The target was a DUF3892 domain-containing protein from Bacilli, with the sequence MIYASKIRMQAGKERDNKLTSIYSIYLEGSIKTADFYTKESIYDWLKDNPSIQVKVNISPYPLVIPEKRLNTKYVKSSPDYTGKDNLLNLPRE

The starting binder was a nanobody, numbered sequentially along its chain: QVQLVESGGGLVQAGGSLRLSCAASERTESYAAMGWFRQAPGKEREFVAAIIGSRGSTDYADSVKGRFTISRDNNKNTISLQMNSLKPEDTAVYYCAALSFPLVDWGESDARHWGQGTQVTVSS

Here is the predicted structure of the unmutated complex.
């Protein structure tokens, strides 16, 4: 299983709470090279490979899914009723 | 779609050095990985080196470890391959490539986009 475990925000947006302000996401687990990968590269990968599953490393481990708004490629997850357990709740570096 | 243009190839004596460069039309960190493959006459294209992710982790074919160094300049949208201690068996066309996610070892099918290639010839 591949887990998203950290996020980096875009320069100048370090305090933003928007998915589109995420620059890169740390992927680990069943991946040969754990590293930060840009949200656009993850978007393209999940679109091209629908059987690949990436989970947010916060219980209950919701799926990361590709999302596009106008010309902006990004990724999202299912929040809980309080906004918990989405990508924005991951530790920031 | 990204366009990749290699430069820096040429003729060099054994034991010498060359530095290859690859200019990308898009930001190189927008791809999961970027790298170099090479193809000697009569052989299949083989993996040489990759730079991976936003932190720039590196991976090398065993035949080039300790001699070749891949690097990335995000400001110039370039990757480079410093090739030291060159041997005649390093003679090949070298290709820059935009690569898929690093789930397994790199093969030719993992390249999404290729450059045109640059010839490196190492004389004995």
């Amino acid at each position: 299983m591949i887990y998203a475990s950290k996020i980096r925000m875009q320069a100048g947006k370090e305090r933003d709470n928007k998915l589109t302000s995420i620059y890169s996401i740390y992927l680990e687990g069943s991946i040969k090279t754990a590293d930060f990968y840009t949200k656009e590269s993850i978007y393209d990968w999940l679109k091209d490979n629908p059987s690949i599953q990436v989970k947010v490393n916060i219980s209950p481990y919701p799926l990361v899914i590709p999302e596009k708004r106008l010309n902006t490629k990004y990724v999202k997850s299912s929040p809980d009723y309080t906004g918990k357990d989405n990508l924005l709740n991951l530790p920031r570096e | 779609q990204v366009q990749l243009v290699e430069s820096g190839g040429g003729l060099v004596q054994a034991g010498g050095s060359l530095r290859l460069s690859c200019a990308a039309s898009e930001r190189t960190e927008s791809y999961a990985a970027m790298g170099w493959f090479r193809q000697a006459p009569g052989k299949e294209r083989e993996f040489v080196a990759a730079i991976i992710g936003s932190r720039g982790s590196t991976d090398y074919a065993d035949s080039v470890k300790g001699r070749f160094t891949i690097s990335r300049d995000n400001n110039k949208n370039t990757i480079s391959l410093q090739m030291n201690s060159l041997k005649p068996e390093d003679t090949a066309v070298y290709y820059c490539a935009a690569l898929s996610f690093p789930l397994v070892d790199w093969g030719e099918s993992d390249a999404r986009h290729w450059g045109q290639g640059t010839q490196v010839t190492v004389s004995s």

The site comprised a target loop at S30 to A34, the strand from D35 to T38, and a helix bearing S41, I42 and W45, with neighbours such as Y23 and L27. The nanobody's CDR1 reached target Y23 and Y37, CDR2 lay along the strand, and CDR3 met the loop and helix. None of these binders was made or assayed, and all structures and binding effects are predictions.

V104G, the first mutant, was predicted to strengthen binding greatly. Valine and glycine alike only grazed target K32, and binder D59 lost its salt bridge to that lysine. The contacts did not explain the gain, although glycine may have let CDR3 bend more comfortably. This mutant became the working design.

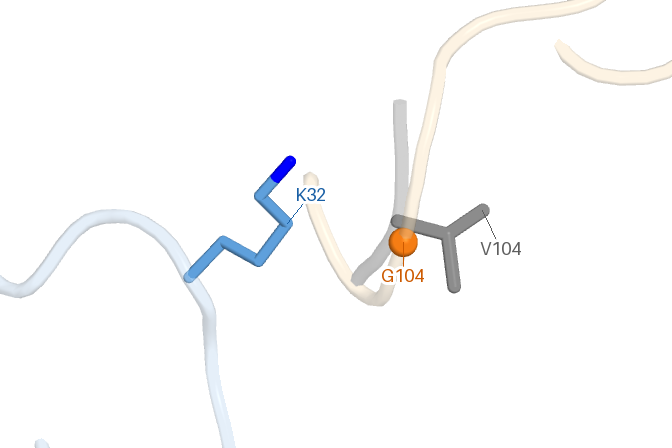
V104G beside target K32, with the old side chain in gray, the new in orange and target residues in blue. These views use one predicted model apiece and draw its polar contacts as dashes; the discussion ignores those that don't recur across predictions.

With G56E, the modelled grip neither tightened nor loosened appreciably. Like glycine, the CDR2 glutamate hardly met target D35 and found no partner for its charge. Binder E29 lost its hydrogen bond to target Y23, and G56 was kept.

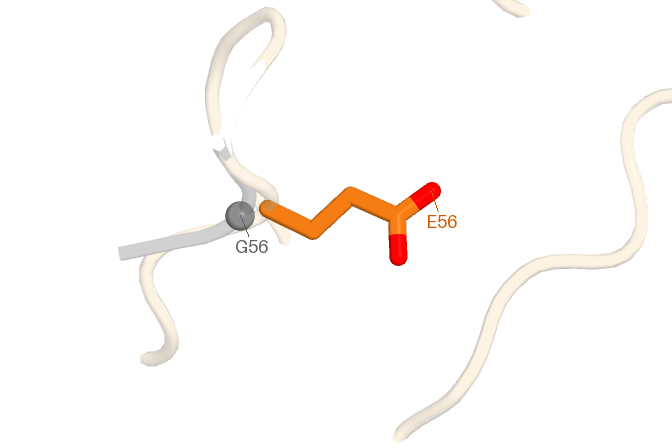
G56E, with no target residue near enough to be drawn.

Once L103Y was in the sequence, predicted affinity was far lower. The CDR3 leucine had rested on target I31 and W45, whereas tyrosine exchanged I31 for target I52. Binder F101 picked up I31, but P102 lost both I31 and T33. The larger ring probably dislodged its neighbour, and leucine stayed.

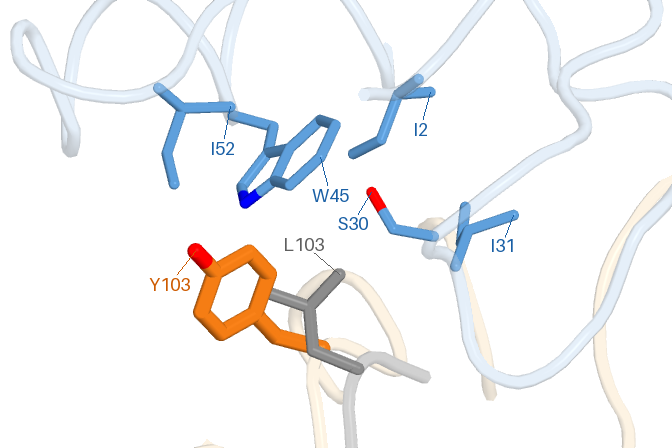
L103Y among target I31, W45 and I52.

According to the prediction, G53Y/R55Y bound far worse than the working design. In CDR2, G53 had skirted target D35, F36 and Y37, while R55 lay against D35 and F36 and formed a salt bridge with target E93. The mutant could not be placed reliably. Crowding at 53 or loss of the charge at 55 could have been responsible, and neither replacement was retained.

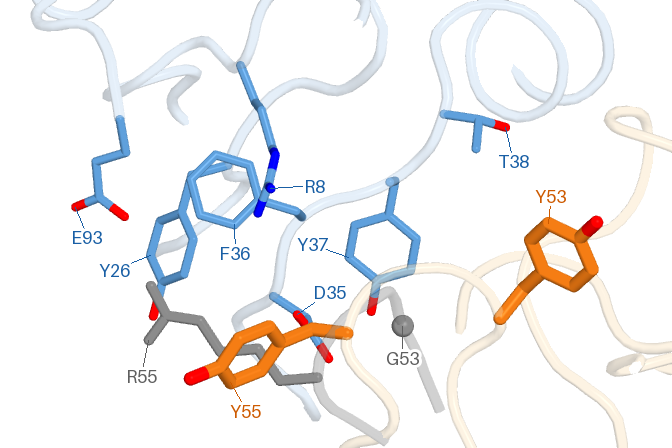
G53Y/R55Y near target D35, F36, Y37 and E93.

In the model, E29L made the binder about as sticky as before. This CDR1 position lost its hydrogen bond to target Y23, kept its backbone bond to target T38 and added one to S41. Binder S30 also bonded to target D44. The exchanges apparently balanced, and E29 remained.

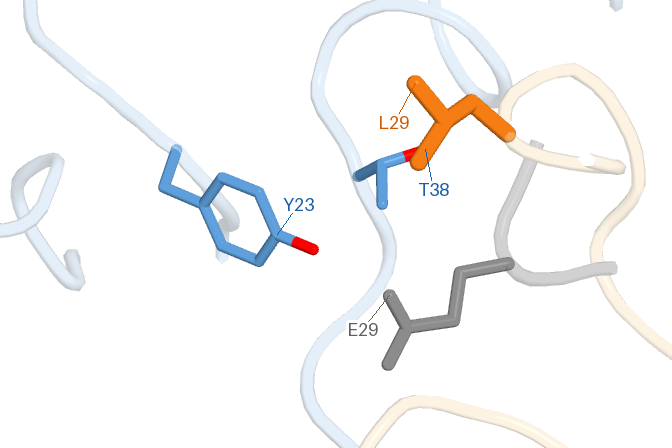
E29L near target Y23 and T38, with the old binder laid onto the new pose.

S54D/S100A was expected to weaken binding. The CDR2 aspartate preserved serine's contacts with target F36 and added a salt bridge to target R8 and hydrogen bonds to S24 and D35. In CDR3, alanine lost serine's faint contact with target W45. Binder P102 meanwhile left target I31 and T33, and binder E29 approached the like charge of target E40. These costs may have outweighed the new bonds, but neither replacement could be blamed individually, and both were dropped.

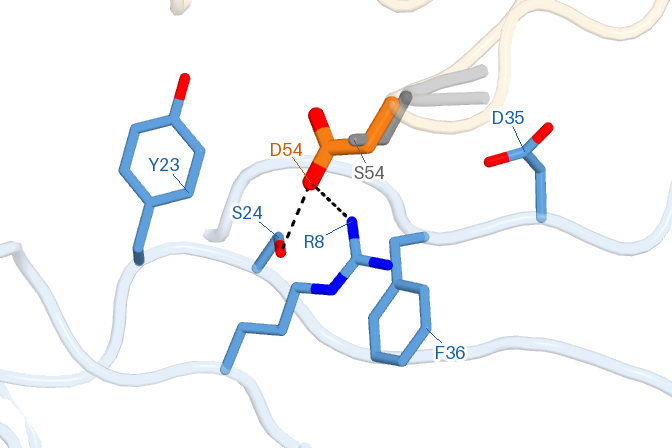
S54D with target R8, S24, D35 and F36.

P102N was predicted to weaken binding severely. The CDR3 proline had nestled against target I31, T33 and Y37 and made a backbone hydrogen bond with K32. Asparagine kept only a glancing contact with K32. Proline, which stayed, probably supplied both a nonpolar surface and a restrained backbone that a flexible, polar residue could not reproduce.

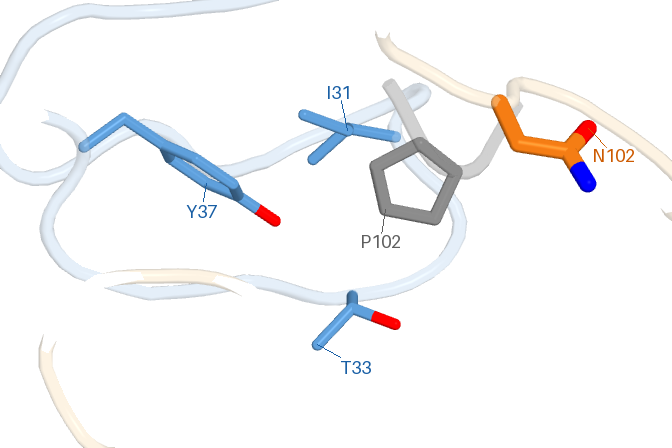
P102N against target I31, T33 and Y37.

The computed grip of G104V/D110S was about the same as that of the working design. The restored valine again only brushed target K32, and neither residue at CDR3 position 110 contacted the target consistently. Reversing V104G might have been expected to cost binding, so either D110S compensated or the advantage of glycine was less secure than it had appeared. The working design kept G104 and D110.

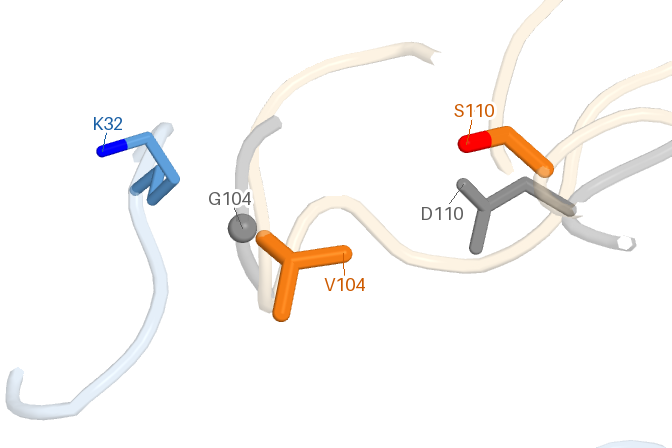
G104V/D110S, shown with target K32.

With S57K in place, predicted affinity fell sharply. The CDR2 serine had lain at the fringe of target T33 and D35. Lysine leaned on T33, and binder R55 gained a salt bridge to D35. These seemingly favourable contacts did not account for the loss, and serine was retained.

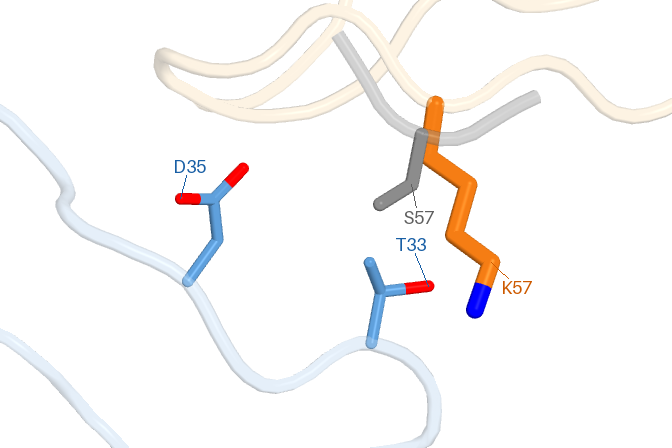
S57K beside target T33 and D35.

By the prediction, S30D/P102T bound far worse than the working design, and no dependable pose emerged. Binder S30 had been only marginally in contact with target T38 and S41, whereas P102 had engaged I31, K32, T33 and Y37. The earlier P102N result made loss of proline the likelier cause, although a contribution from the aspartate could not be excluded. Both were discarded.

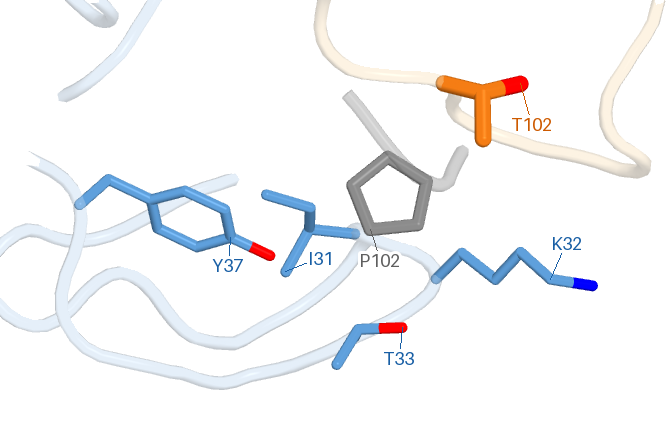
P102T with target I31, K32, T33 and Y37.

D59G rendered the modelled binder far less sticky, again without a trustworthy pose. This CDR2 aspartate had no stable target contact in the working design, though its salt bridge to target K32 appeared in several other models. The contacts thus offered little explanation; glycine may have loosened the strand supporting CDR2. Aspartate stayed.

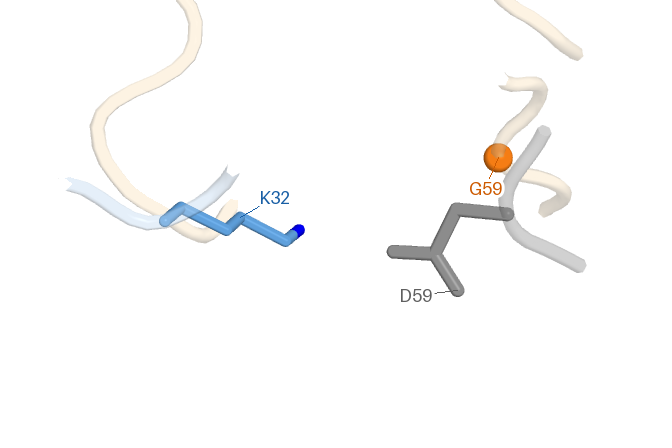
D59G and target K32.

Y31F/S54G was expected to improve binding. In CDR1, phenylalanine skimmed target S41 just as tyrosine had. In CDR2, glycine gave up serine's packing against target F36 but preserved the backbone hydrogen bond to it. Shedding a poorly satisfied hydroxyl at either position might have helped, but the credit could not be divided. The pair entered the working design.

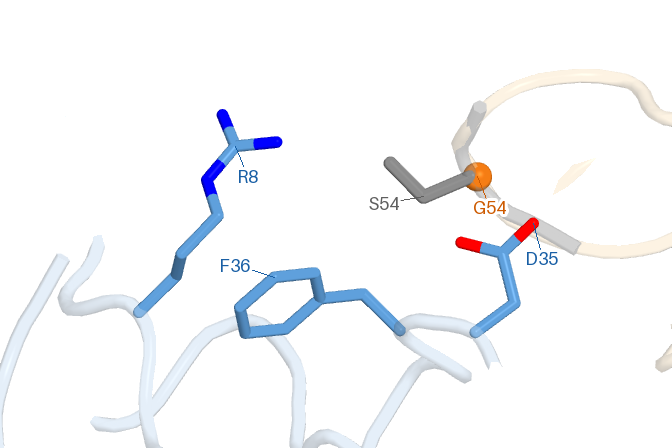
S54G near target R8, D35 and F36.

S30R was predicted to leave binding essentially unchanged. Where the binder's serine had scarcely reached the target, arginine lay against target E40 and formed a salt bridge with D44. It also came near the positive charge of target K73, which may have cancelled the benefit. It was not carried forward.

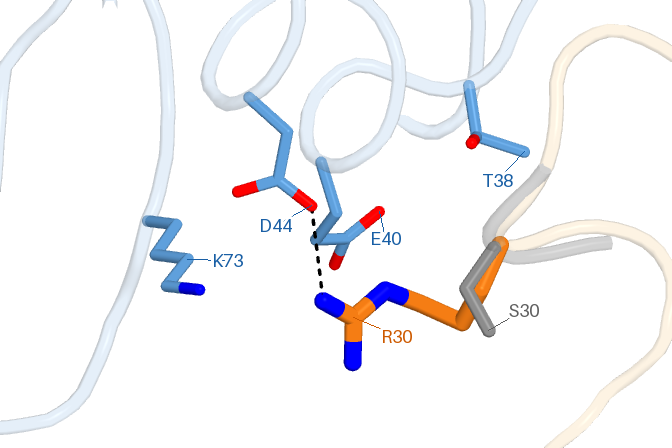
S30R among target T38, E40, D44 and K73.

The modelled grip loosened greatly with L103W. Tryptophan abandoned leucine's contacts with target I31 and W45 and rested on target I52 instead, while binder P102 lost its packing on I31, T33 and Y37. As with tyrosine, a bulky ring here seemed to pull the proline from its seat, so leucine again remained.

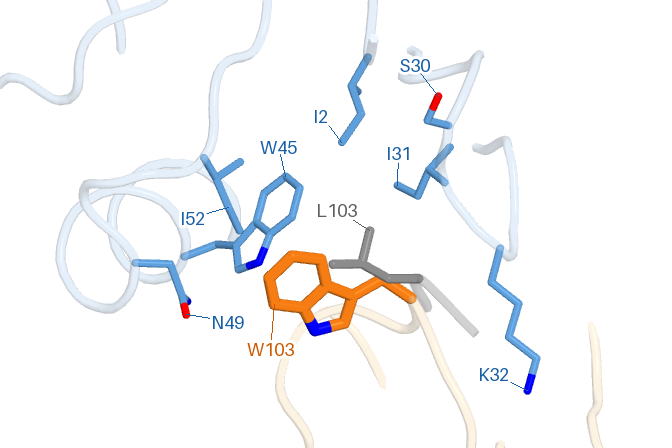
L103W among target I31, K32, W45 and I52.

Once G54A was introduced, predicted affinity was higher. Alanine kept the backbone hydrogen bond with target F36, restored packing against it and added a backbone bond to D35. Binder R27 also gained a salt bridge to target E40. A methyl group plausibly offered contact and a steadier backbone without a polar group to accommodate. A54 joined the working design.

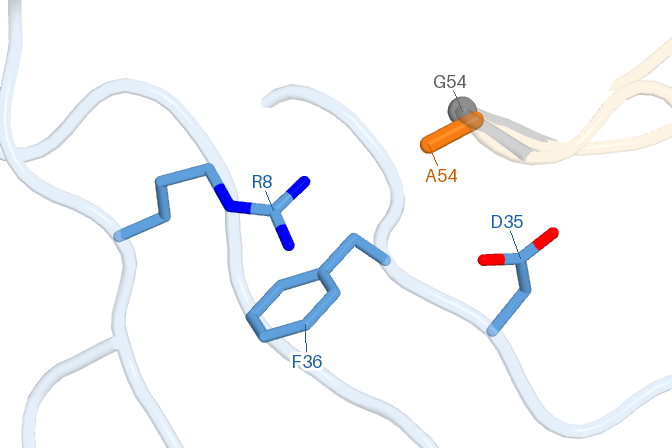
G54A beside target R8, D35 and F36.

According to the prediction, R55K bound much like the working design. Lysine retained the packing and backbone hydrogen bond with target D35, but lost arginine's salt bridge to it and a hydrogen bond to the backbone of target A34. The bridge from binder R27 to target E40 also disappeared. These polar contacts apparently added little on balance, and arginine was kept.

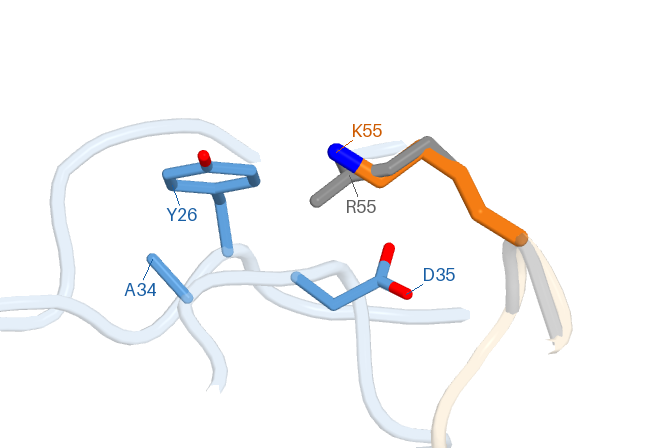
R55K with target Y26, A34 and D35.

F101L was expected to weaken binding. The CDR3 phenylalanine had spanned target L27, Y37, S41, I42 and W45. Leucine kept Y37 and W45 and gained a backbone hydrogen bond to W45, but lost the other contacts and took over target I31 from binder P102 and L103. It probably filled the hydrophobic hollow less completely, and phenylalanine stayed.

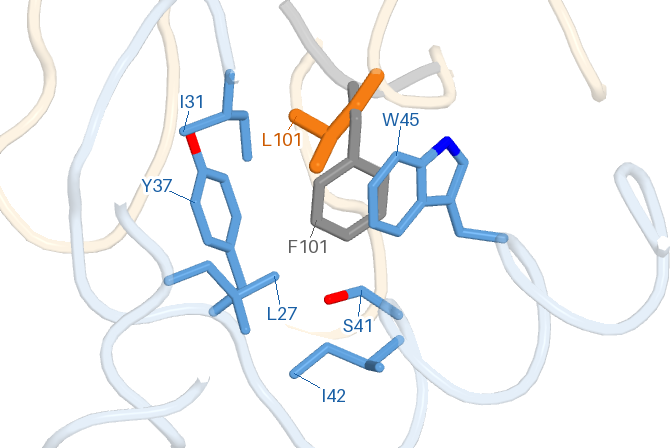
F101L among target L27, I31, Y37, S41, I42 and W45.

The best design overall carried Y31F/S54A/V104G. It was predicted to bind far better than the starting nanobody, with a confidently modelled interface, and its sequence was QVQLVESGGGLVQAGGSLRLSCAASERTESFAAMGWFRQAPGKEREFVAAIIGARGSTDYADSVKGRFTISRDNNKNTISLQMNSLKPEDTAVYYCAALSFPLGDWGESDARHWGQGTQVTVSS

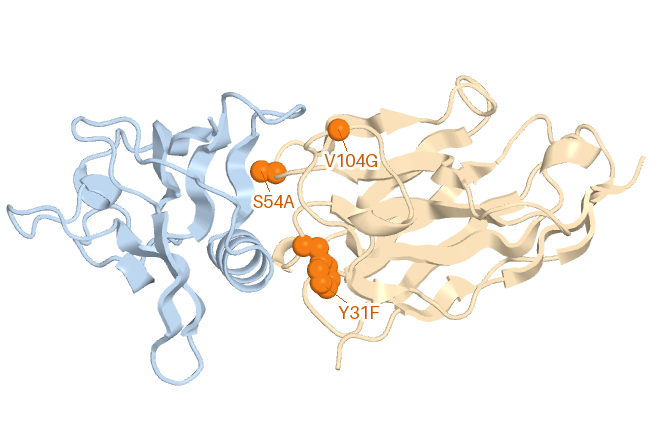
The final complex, with the target in pale blue, the binder in pale orange and side chains that differ from the start as orange spheres.

The predictions favoured a closely fitted hydrophobic core in CDR3: phenylalanine at 101 to reach target L27, Y37, I42 and W45, proline at 102 against I31, T33 and Y37, and leucine at 103 between I31 and W45. A smaller side chain at 101, a polar one at 102 and aromatic rings at 103 were all disfavoured. Glycine was preferred at 104, with some doubt about the size of its benefit.

Along the target strand, the models favoured a small residue at binder position 54, best alanine, with its backbone bonded to D35 and F36. Arginine or lysine served at 55, against target D35. Lysine at 57, glycine at 59 and paired tyrosines at 53 and 55 were replacements to avoid. Salt bridges from binder R27, D105 and R112 to target E40, K32 and D44/D48, respectively, bordered the final interface, but extra charged contacts did not reliably improve predicted binding. The predictions chiefly favoured preserving the nonpolar fit and the backbone pairing beside it.